The target is a Clp1 N-terminal beta-sandwich domain-containing protein from Brachionus, or possibly one domain of it. Its site consists of beta strands and adjoining loops, which a nanobody meets mainly through CDR3.

Target sequence: MQEFTLEPLTELRIETSVKCTLQLKSGFAEIFGTELSKNKDYTFPNGGKFAAFTWHGCTITISFLKKKII

Starting nanobody: QVQLQESGGGLVQAGDSLRLSCAASGRGFSLPTMGWFRQAPGKEREFVAASSFSNKYADSVKGRFTISRNNAKNTVYLQMNSLKPEDTAVYYCVASLVRAVIPRPTESNYIYWGQGTQVTVSS

The two are predicted to dock like this:
């Protein structure tokens, strides 16, 4: 899992090489003009290109689905 | 399942140059971001450089260090010129499955870490 903290009035531009799941952990953010809900999964395909923008700051996590090793 | 192997560390004198290499091995992905952190004795890990959408450098190394990549070999390089004793550290290769524009890179921005290679710069 990767974590990104954004300062106010900034964006995180992201391109993925695998399927990933984004969550808004804290603060406020939008993707393509749509405000994100906290603790909601937003899934992006391999090769996905998007940007998360924040007016007031936020923390975003990006997770990659993997099988656990037993 | 991705492993990062650093090489090229060693003991050099102040003013010398050194080139670190890091080869990624494993199955199934490209690594869109590769980079370097370092940790001096008794200090926390700090960002050095990353190659993503563009190359980014810590202020302490700008103009002296250059990051480059060979994407065909999944290998990243760190050319370190004009080395100083304060550059003495264990240098870690890092990688991510995303490209991102990150103003202040942190450890949590990366999911793959090498074992590290020691660089020692004597005066």
């Amino acid at each position: 899992m990767q974590e990104f903290t954004l300062e106010p009035l900034t964006e995180l531009r992201i391109e993925t090489s695998v399927k990933c799941t984004l969550q808004l952990k804290s603060g406020f953010a939008e993707i393509f003009g749509t405000e994100l809900s906290k603790n909601k999964d937003y899934t992006f395909p391999n090769g996905g290109k998007f940007a998360a923008f924040t007016w007031h700051g936020c923390t975003i996590t990006i997770s990659f689905l993997k099988k656990k090793i037993i | 399942q991705v492993q990062l192997q650093e090489s090229g560390g060693g003991l050099v004198q102040a003013g010398d140059s050194l080139r670190l290499s890091c080869a990624a091995s494993g199955r199934g992905f490209s690594l869109p971001t590769m980079g370097w952190f370092r940790q001096a004795p008794g200090k926390e890990r700090e960002f050095v450089a990353a190659s993503s959408f563009s190359n980014k450098y810590a202020d302490s190394v700008k103009g002296r260090f250059t990051i480059s990549r060979n994407n065909a070999k999944n290998t990243v390089y760190l050319q370190m010129n004009s080395l100083k004793p304060e550059d003495t550290a264990v240098y870690y290769c890092v990688a991510s499955l995303v490209r991102a524009v990150i103003p202040r890179p942190t450890e949590s921005n990366y999911i793959y870490w090498g074992q590290g290679t020691q660089v020692t710069v004597s005066s």

Every structure and change in binding described here is computed by a model that scores predicted interfaces, and none is measured. Numbering is sequential along each chain, with no antibody scheme. Each step makes replacements in the parent, the best nanobody so far.

What follows from Asn109→Tyr and Ile111→Thr in CDR3?

Result: The variant is far inferior by the score. In the parent, Asn109 hydrogen-bonds to target Gln2 and Glu3 and rests against target Phe4, while Ile111 contacts target Gln2 and Phe64. The variant cannot be placed reliably, so its contacts are unknown.

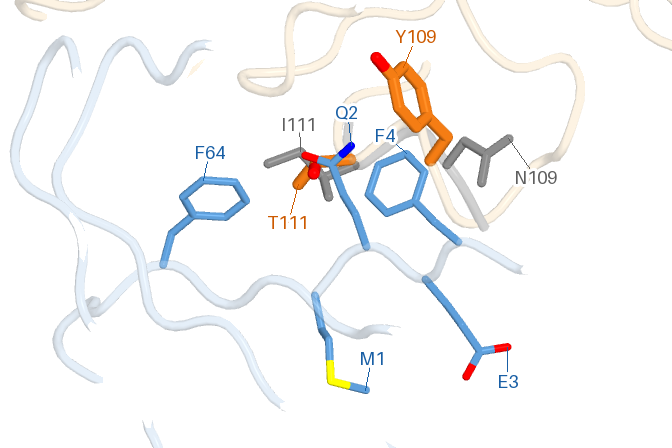
Asn109→Tyr and Ile111→Thr laid onto the parent's pose near target Gln2, Glu3 and Phe4, with old side chains gray, new ones orange and target residues blue. Here and below, any dashes link polar atoms that lie close in one sampled model; the discussion ignores those that don't recur across predictions.

How do Phe29→Ile in CDR1 and Phe53→Trp in CDR2 fare?

Result: The pair is predicted to be neutral. Neither residue at 29 holds a steady target contact. Trp53 keeps phenylalanine's packing against target Arg13 and Glu15, reaches target Ile14 and hydrogen-bonds to Glu15, but the additions bring no evident benefit.

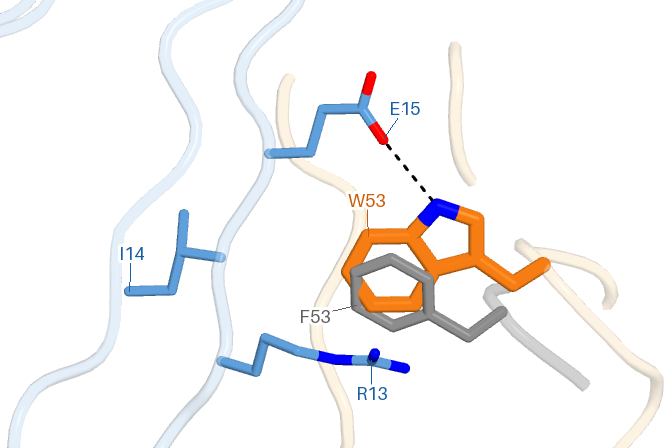
Phe53→Trp beside target Arg13, Ile14 and Glu15.

What do Val98→Ile and Ile111→Gly in CDR3 do?

Result: They come out ahead in the prediction and are both carried forward. Ile98 keeps valine's contacts with target Ile14, Thr16 and Phe64 and adds target Phe4, plausibly filling this hydrophobic patch better. Gly111 gives up packing against target Gln2 and Phe64. This step alone cannot divide the credit.

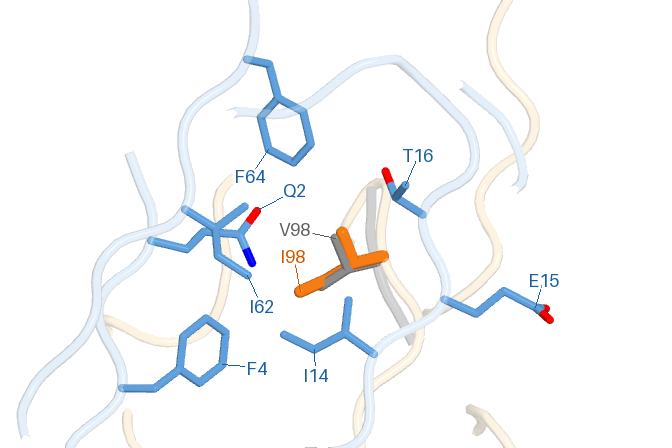
Val98→Ile among target Phe4, Ile14, Thr16 and Phe64.

What about Ile98→Val with Ile102→Val, both in CDR3?

Result: This combination is predicted to be deleterious. Each side chain loses a carbon. Position 102 still touches target Phe4, but position 98 no longer does, suggesting less complete nonpolar packing.

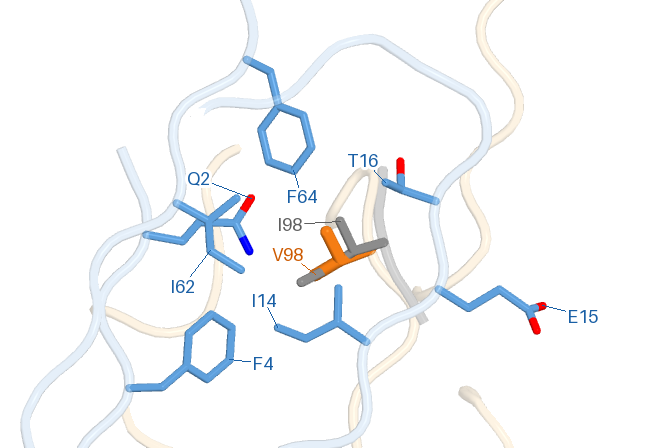
Ile98→Val near target Phe4, Ile14 and Phe64.

How do Ser108→Tyr and Tyr110→Trp in CDR3 compare with the parent?

Result: They come out behind in the prediction. Tyr108 preserves the backbone pairing with target Glu3 but loses serine's side-chain hydrogen bond to that backbone. Trp110, like the tyrosine before it, only grazes the target.

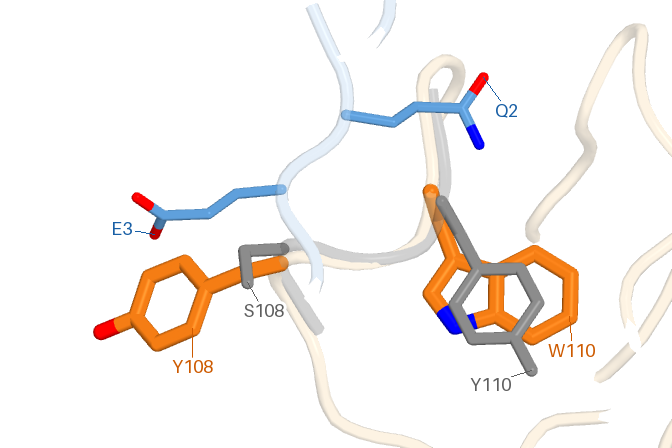
Ser108→Tyr and Tyr110→Trp beside target Gln2 and Glu3.

What is the effect of Val101→Asp alone in CDR3?

Result: The design is far superior by the score and becomes the parent. Asp101 keeps valine's backbone pairing with target Arg13, packs against that residue and adds a side-chain hydrogen bond to its backbone. Binder Ala100 also gains contact with target Leu12, although some contacts elsewhere lapse. A small, negatively charged acceptor probably suits the surroundings of this arginine.

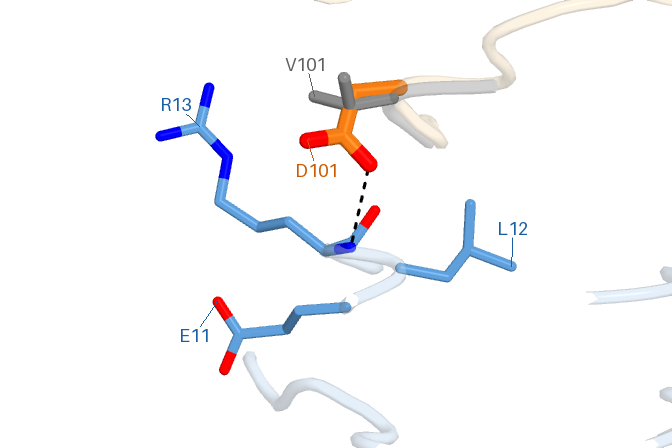
Val101→Asp beside target Glu11, Leu12 and Arg13.

What happens with Leu97→Trp and Asp101→Trp in CDR3?

Result: The prediction puts this variant behind. Trp97 contacts target Val18 and Phe64 as leucine does, but loses a hydrogen bond to target Ser17. Trp101 retains only the backbone pairing with target Arg13, and binder Ala100 leaves target Leu12. Either replacement could be responsible.

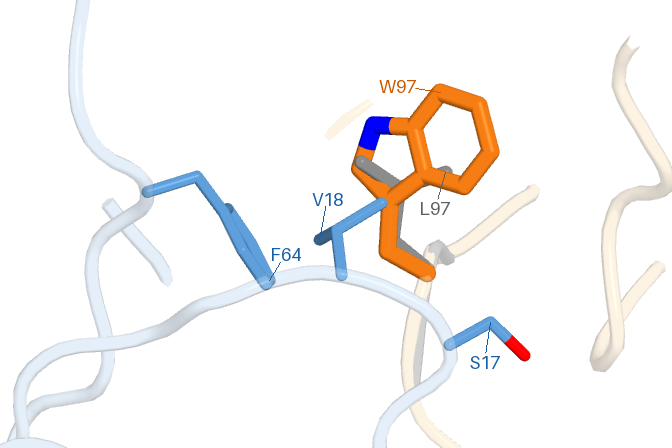
Leu97→Trp near target Ser17, Val18 and Phe64.

How does the design respond to Phe53→His in CDR2 and Arg99→Asn in CDR3?

Result: The pair is predicted to be strongly deleterious. His53 trades packing against target Arg13 and Glu15 for a hydrogen bond to Glu15. Asn99 keeps the backbone pairing with that glutamate but lacks a positive charge. Lost packing, lost charge attraction or both may account for the drop.

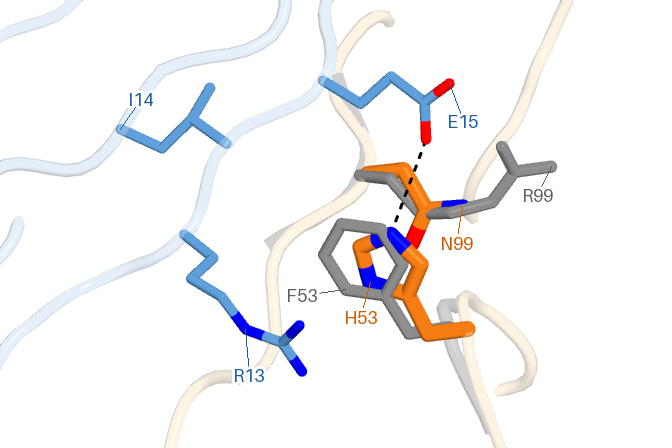
Phe53→His and Arg99→Asn beside target Arg13, Ile14 and Glu15.

What does Gly111→Ile in CDR3 do by itself?

Result: It is inferior by the score. Glycine only brushes target Gln2, whereas isoleucine regains packing against target Gln2 and Phe64. The contacts do not explain the preference for glycine, which may reflect its backbone freedom.

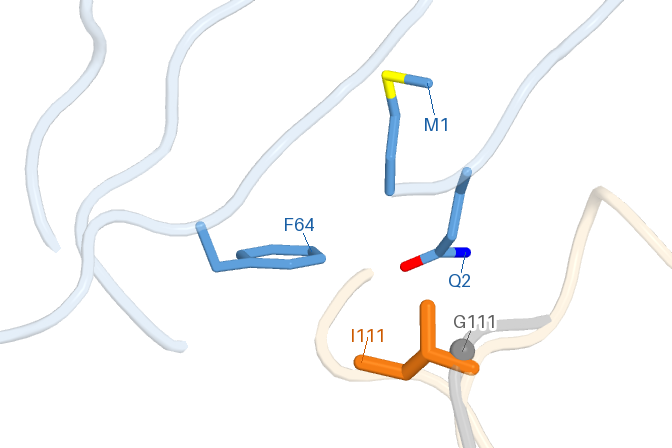
Gly111→Ile near target Met1, Gln2 and Phe64.

Where do Phe29→Tyr in CDR1 and Gly111→Pro in CDR3 leave the design?

Result: It comes out behind in the prediction. Position 29 loses its faint touch on target Ser17, while Pro111 and binder Ile98 gain packing against target Gln2. Proline's rigid backbone may suit the loop poorly, but its effect is not isolated.

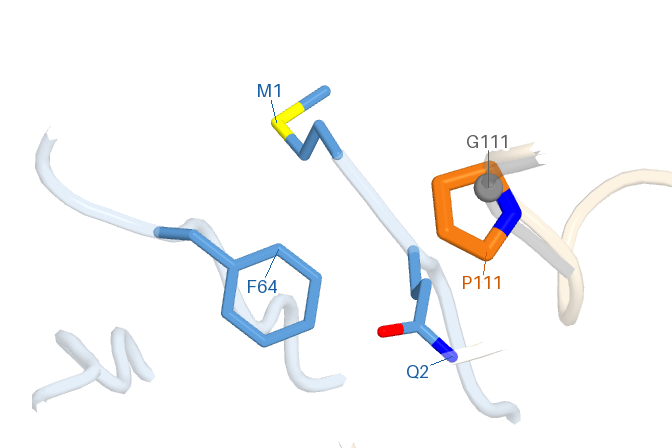
Gly111→Pro near target Met1, Gln2 and Phe64.

What comes of Ile102→Phe and Gly111→Ser in CDR3?

Result: By the score, this variant is far inferior. Phe102 contacts target Phe4 as isoleucine does, and Ser111 adds packing and a hydrogen bond to target Gln2. Nothing in these contacts accounts for so large a decline.

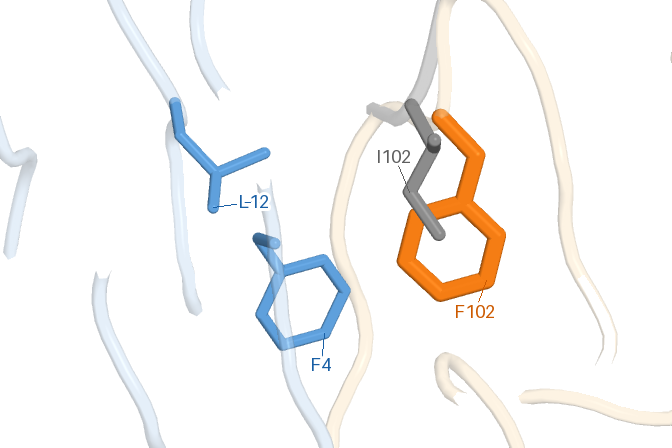
Ile102→Phe beside target Phe4 and Leu12.

How do Pro32→Phe in CDR1 and Leu97→Val in CDR3 perform?

Result: They fall far behind in the prediction. Phe32 loses most of proline's contact with target Ser17, and the shorter Val97 reaches target Phe64 but no longer Val18. Despite new packing elsewhere, binder Asp101 and Asn109 lose backbone hydrogen bonds, suggesting that the loop shifts.

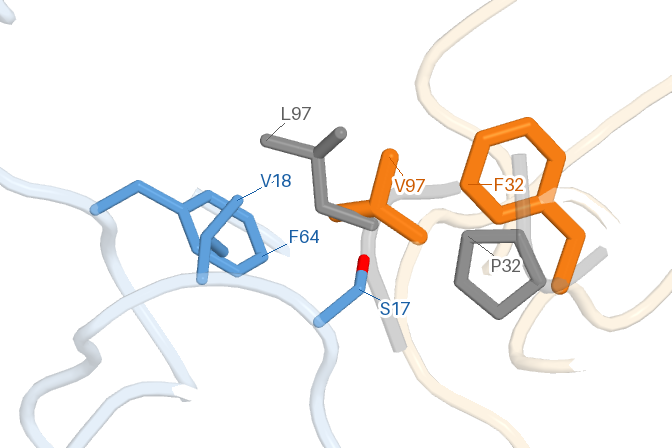
Pro32→Phe and Leu97→Val near target Ser17, Val18 and Phe64.

What follows from Arg99→Lys in CDR3?

Result: The replacement is about level by the score, and the parent stays. Both residues pair with target Glu15 through the backbone, and both are positive, which probably makes them interchangeable here.

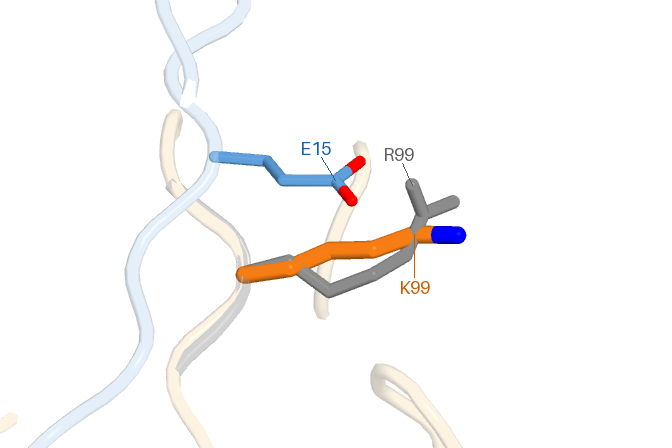
Arg99→Lys beside target Glu15.

What about Leu97→His with Ser108→Arg in CDR3?

Result: Together they are predicted to be beneficial, and both enter the parent. His97 retains leucine's contacts, including target Val18 and Phe64, and adds a side-chain hydrogen bond to target Ser17. Arg108 adds packing and a salt bridge to the backbone pairing with target Glu3. Either gain may matter, and the pair prevails even though binder Asp101 loses its backbone pairing with target Arg13.

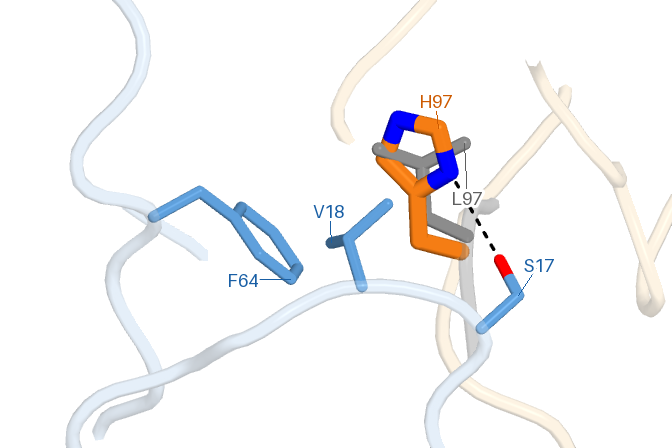
Leu97→His near target Ser17, Val18 and Phe64.

How do Phe53→Glu in CDR2 and Asn109→Leu in CDR3 fare?

Result: The variant is far inferior by the score and has no reliable placement on the target. Glu53 would put a negative charge where phenylalanine lies against target Glu15, and Leu109 cannot make asparagine's side-chain hydrogen bond to target Glu3. Both are possible causes.

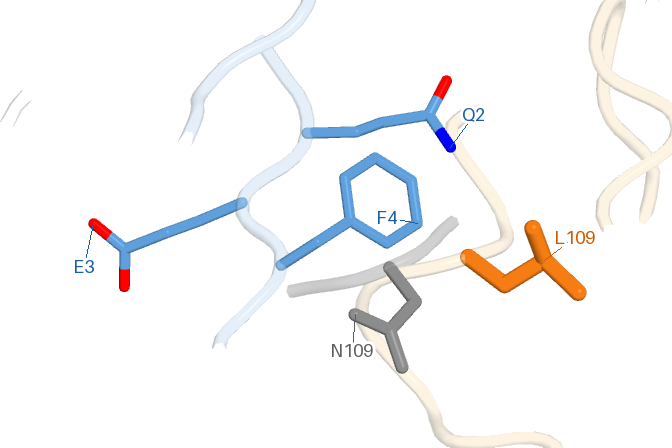
Asn109→Leu with target Gln2, Glu3 and Phe4.

What do Ser96→Asn and Ala100→Tyr in CDR3 do?

Result: A strongly deleterious effect is predicted. Asn96 touches target Gln2 without serine's hydrogen bond, and Tyr100 contacts target Phe4 instead of Leu12. Binder His97 and Asn109 also lose hydrogen bonds, so the added bulk may displace the loop.

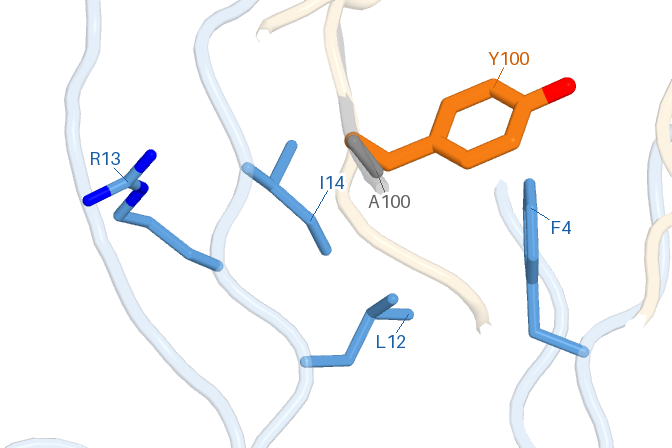
Ala100→Tyr among target Phe4, Leu12, Arg13 and Ile14.

What happens with Asp101→Val and Asn109→Ser in CDR3?

Result: The pair comes out far behind in the prediction. Asp101 only skims target Leu12 and Arg13 in this parent, and valine restores the backbone pairing with Arg13. Ser109 loses asparagine's hydrogen bond to target Glu3 and its packing against target Phe4. Those losses are a plausible cause, though the charge at 101 and contacts at binder positions 97 to 99 also go.

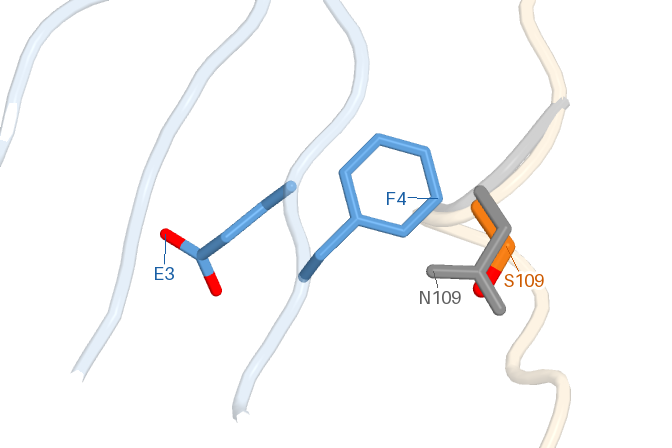
Asn109→Ser beside target Glu3 and Phe4.

What is the effect of Ile98→Val alone in CDR3?

Result: Valine is inferior by the score. It keeps contact with target Phe4, Ile62 and Phe64 but loses target Ile14 and Thr16. This isolated replacement supports the inference that isoleucine's extra carbon helps fill the patch.

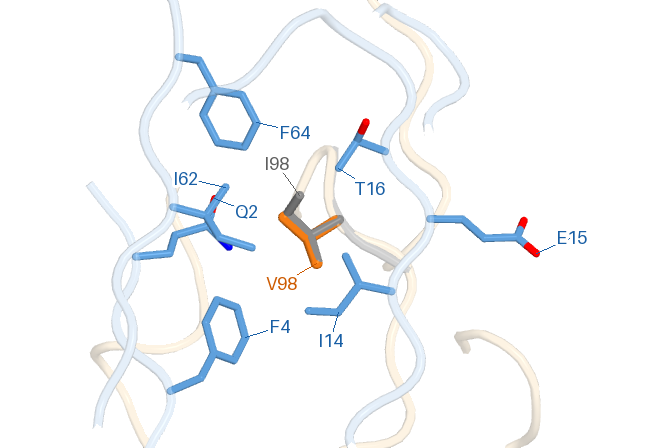
Ile98→Val among target Phe4, Ile14, Thr16, Ile62 and Phe64.

How does Ile98→His in CDR3 compare with the parent?

Result: It is predicted to be strongly deleterious. His98 hydrogen-bonds to target Gln2 and Thr16 and contacts target Cys20 and Ile62, but leaves target Phe4, Ile14 and Phe64. Polar bonds apparently cannot make up for that hydrophobic packing.

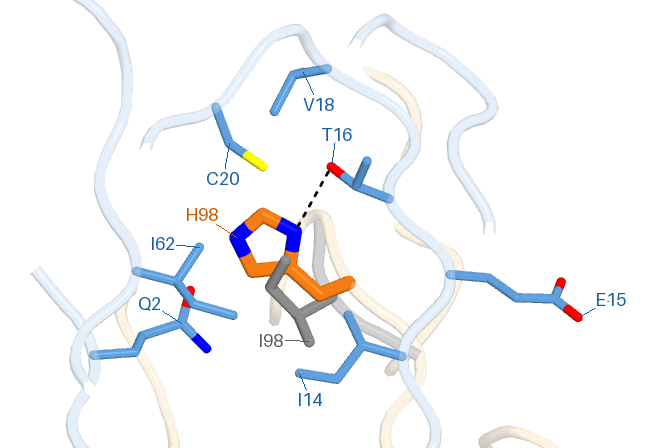
Ile98→His near target Gln2, Thr16, Cys20 and Ile62.

The best design overall carries Leu97→His, Val98→Ile, Val101→Asp, Ser108→Arg and Ile111→Gly. It is far superior to the starting nanobody by the score, and its interface is predicted with confidence.

Final nanobody: QVQLQESGGGLVQAGDSLRLSCAASGRGFSLPTMGWFRQAPGKEREFVAASSFSNKYADSVKGRFTISRNNAKNTVYLQMNSLKPEDTAVYYCVASHIRADIPRPTERNYGYWGQGTQVTVSS

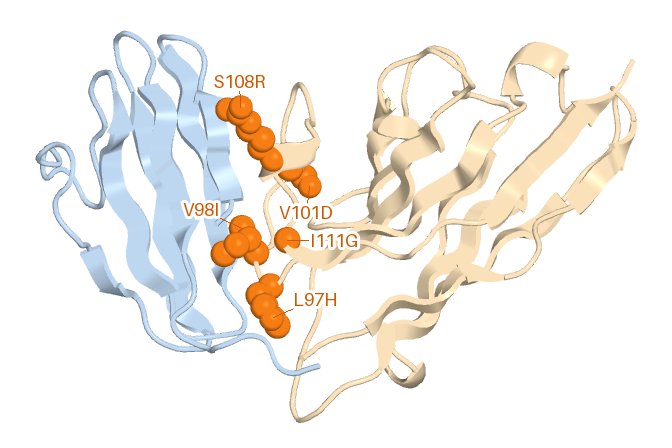
The whole final complex, with the target pale blue, the binder pale orange and side chains that differ from the start as orange spheres.

The predictions favor a CDR3 that pairs its backbone with target Glu3, Glu15 and Ser17 and sets Ile98 into the patch formed by target Phe4, Ile14, Thr16, Ile62 and Phe64. Single replacements support isoleucine at 98, aspartate over valine at 101 and glycine over isoleucine at 111, although the last two make little contact in the final complex. Position 99 accepts arginine or lysine. His97 and Arg108 are favored as a pair, offering a hydrogen-bonding ring to target Ser17 and a positive charge to target Glu3.

With less certainty, since the evidence comes from paired replacements, the predictions favor keeping the binder's hydrogen-bonding Asn109, a large hydrophobic aromatic at 53, small residues at 96 and 100, Pro32 and Ile102. They disfavor a shorter or polar side chain at 98, and added bulk that gains contacts at the expense of the loop's existing hydrogen bonds.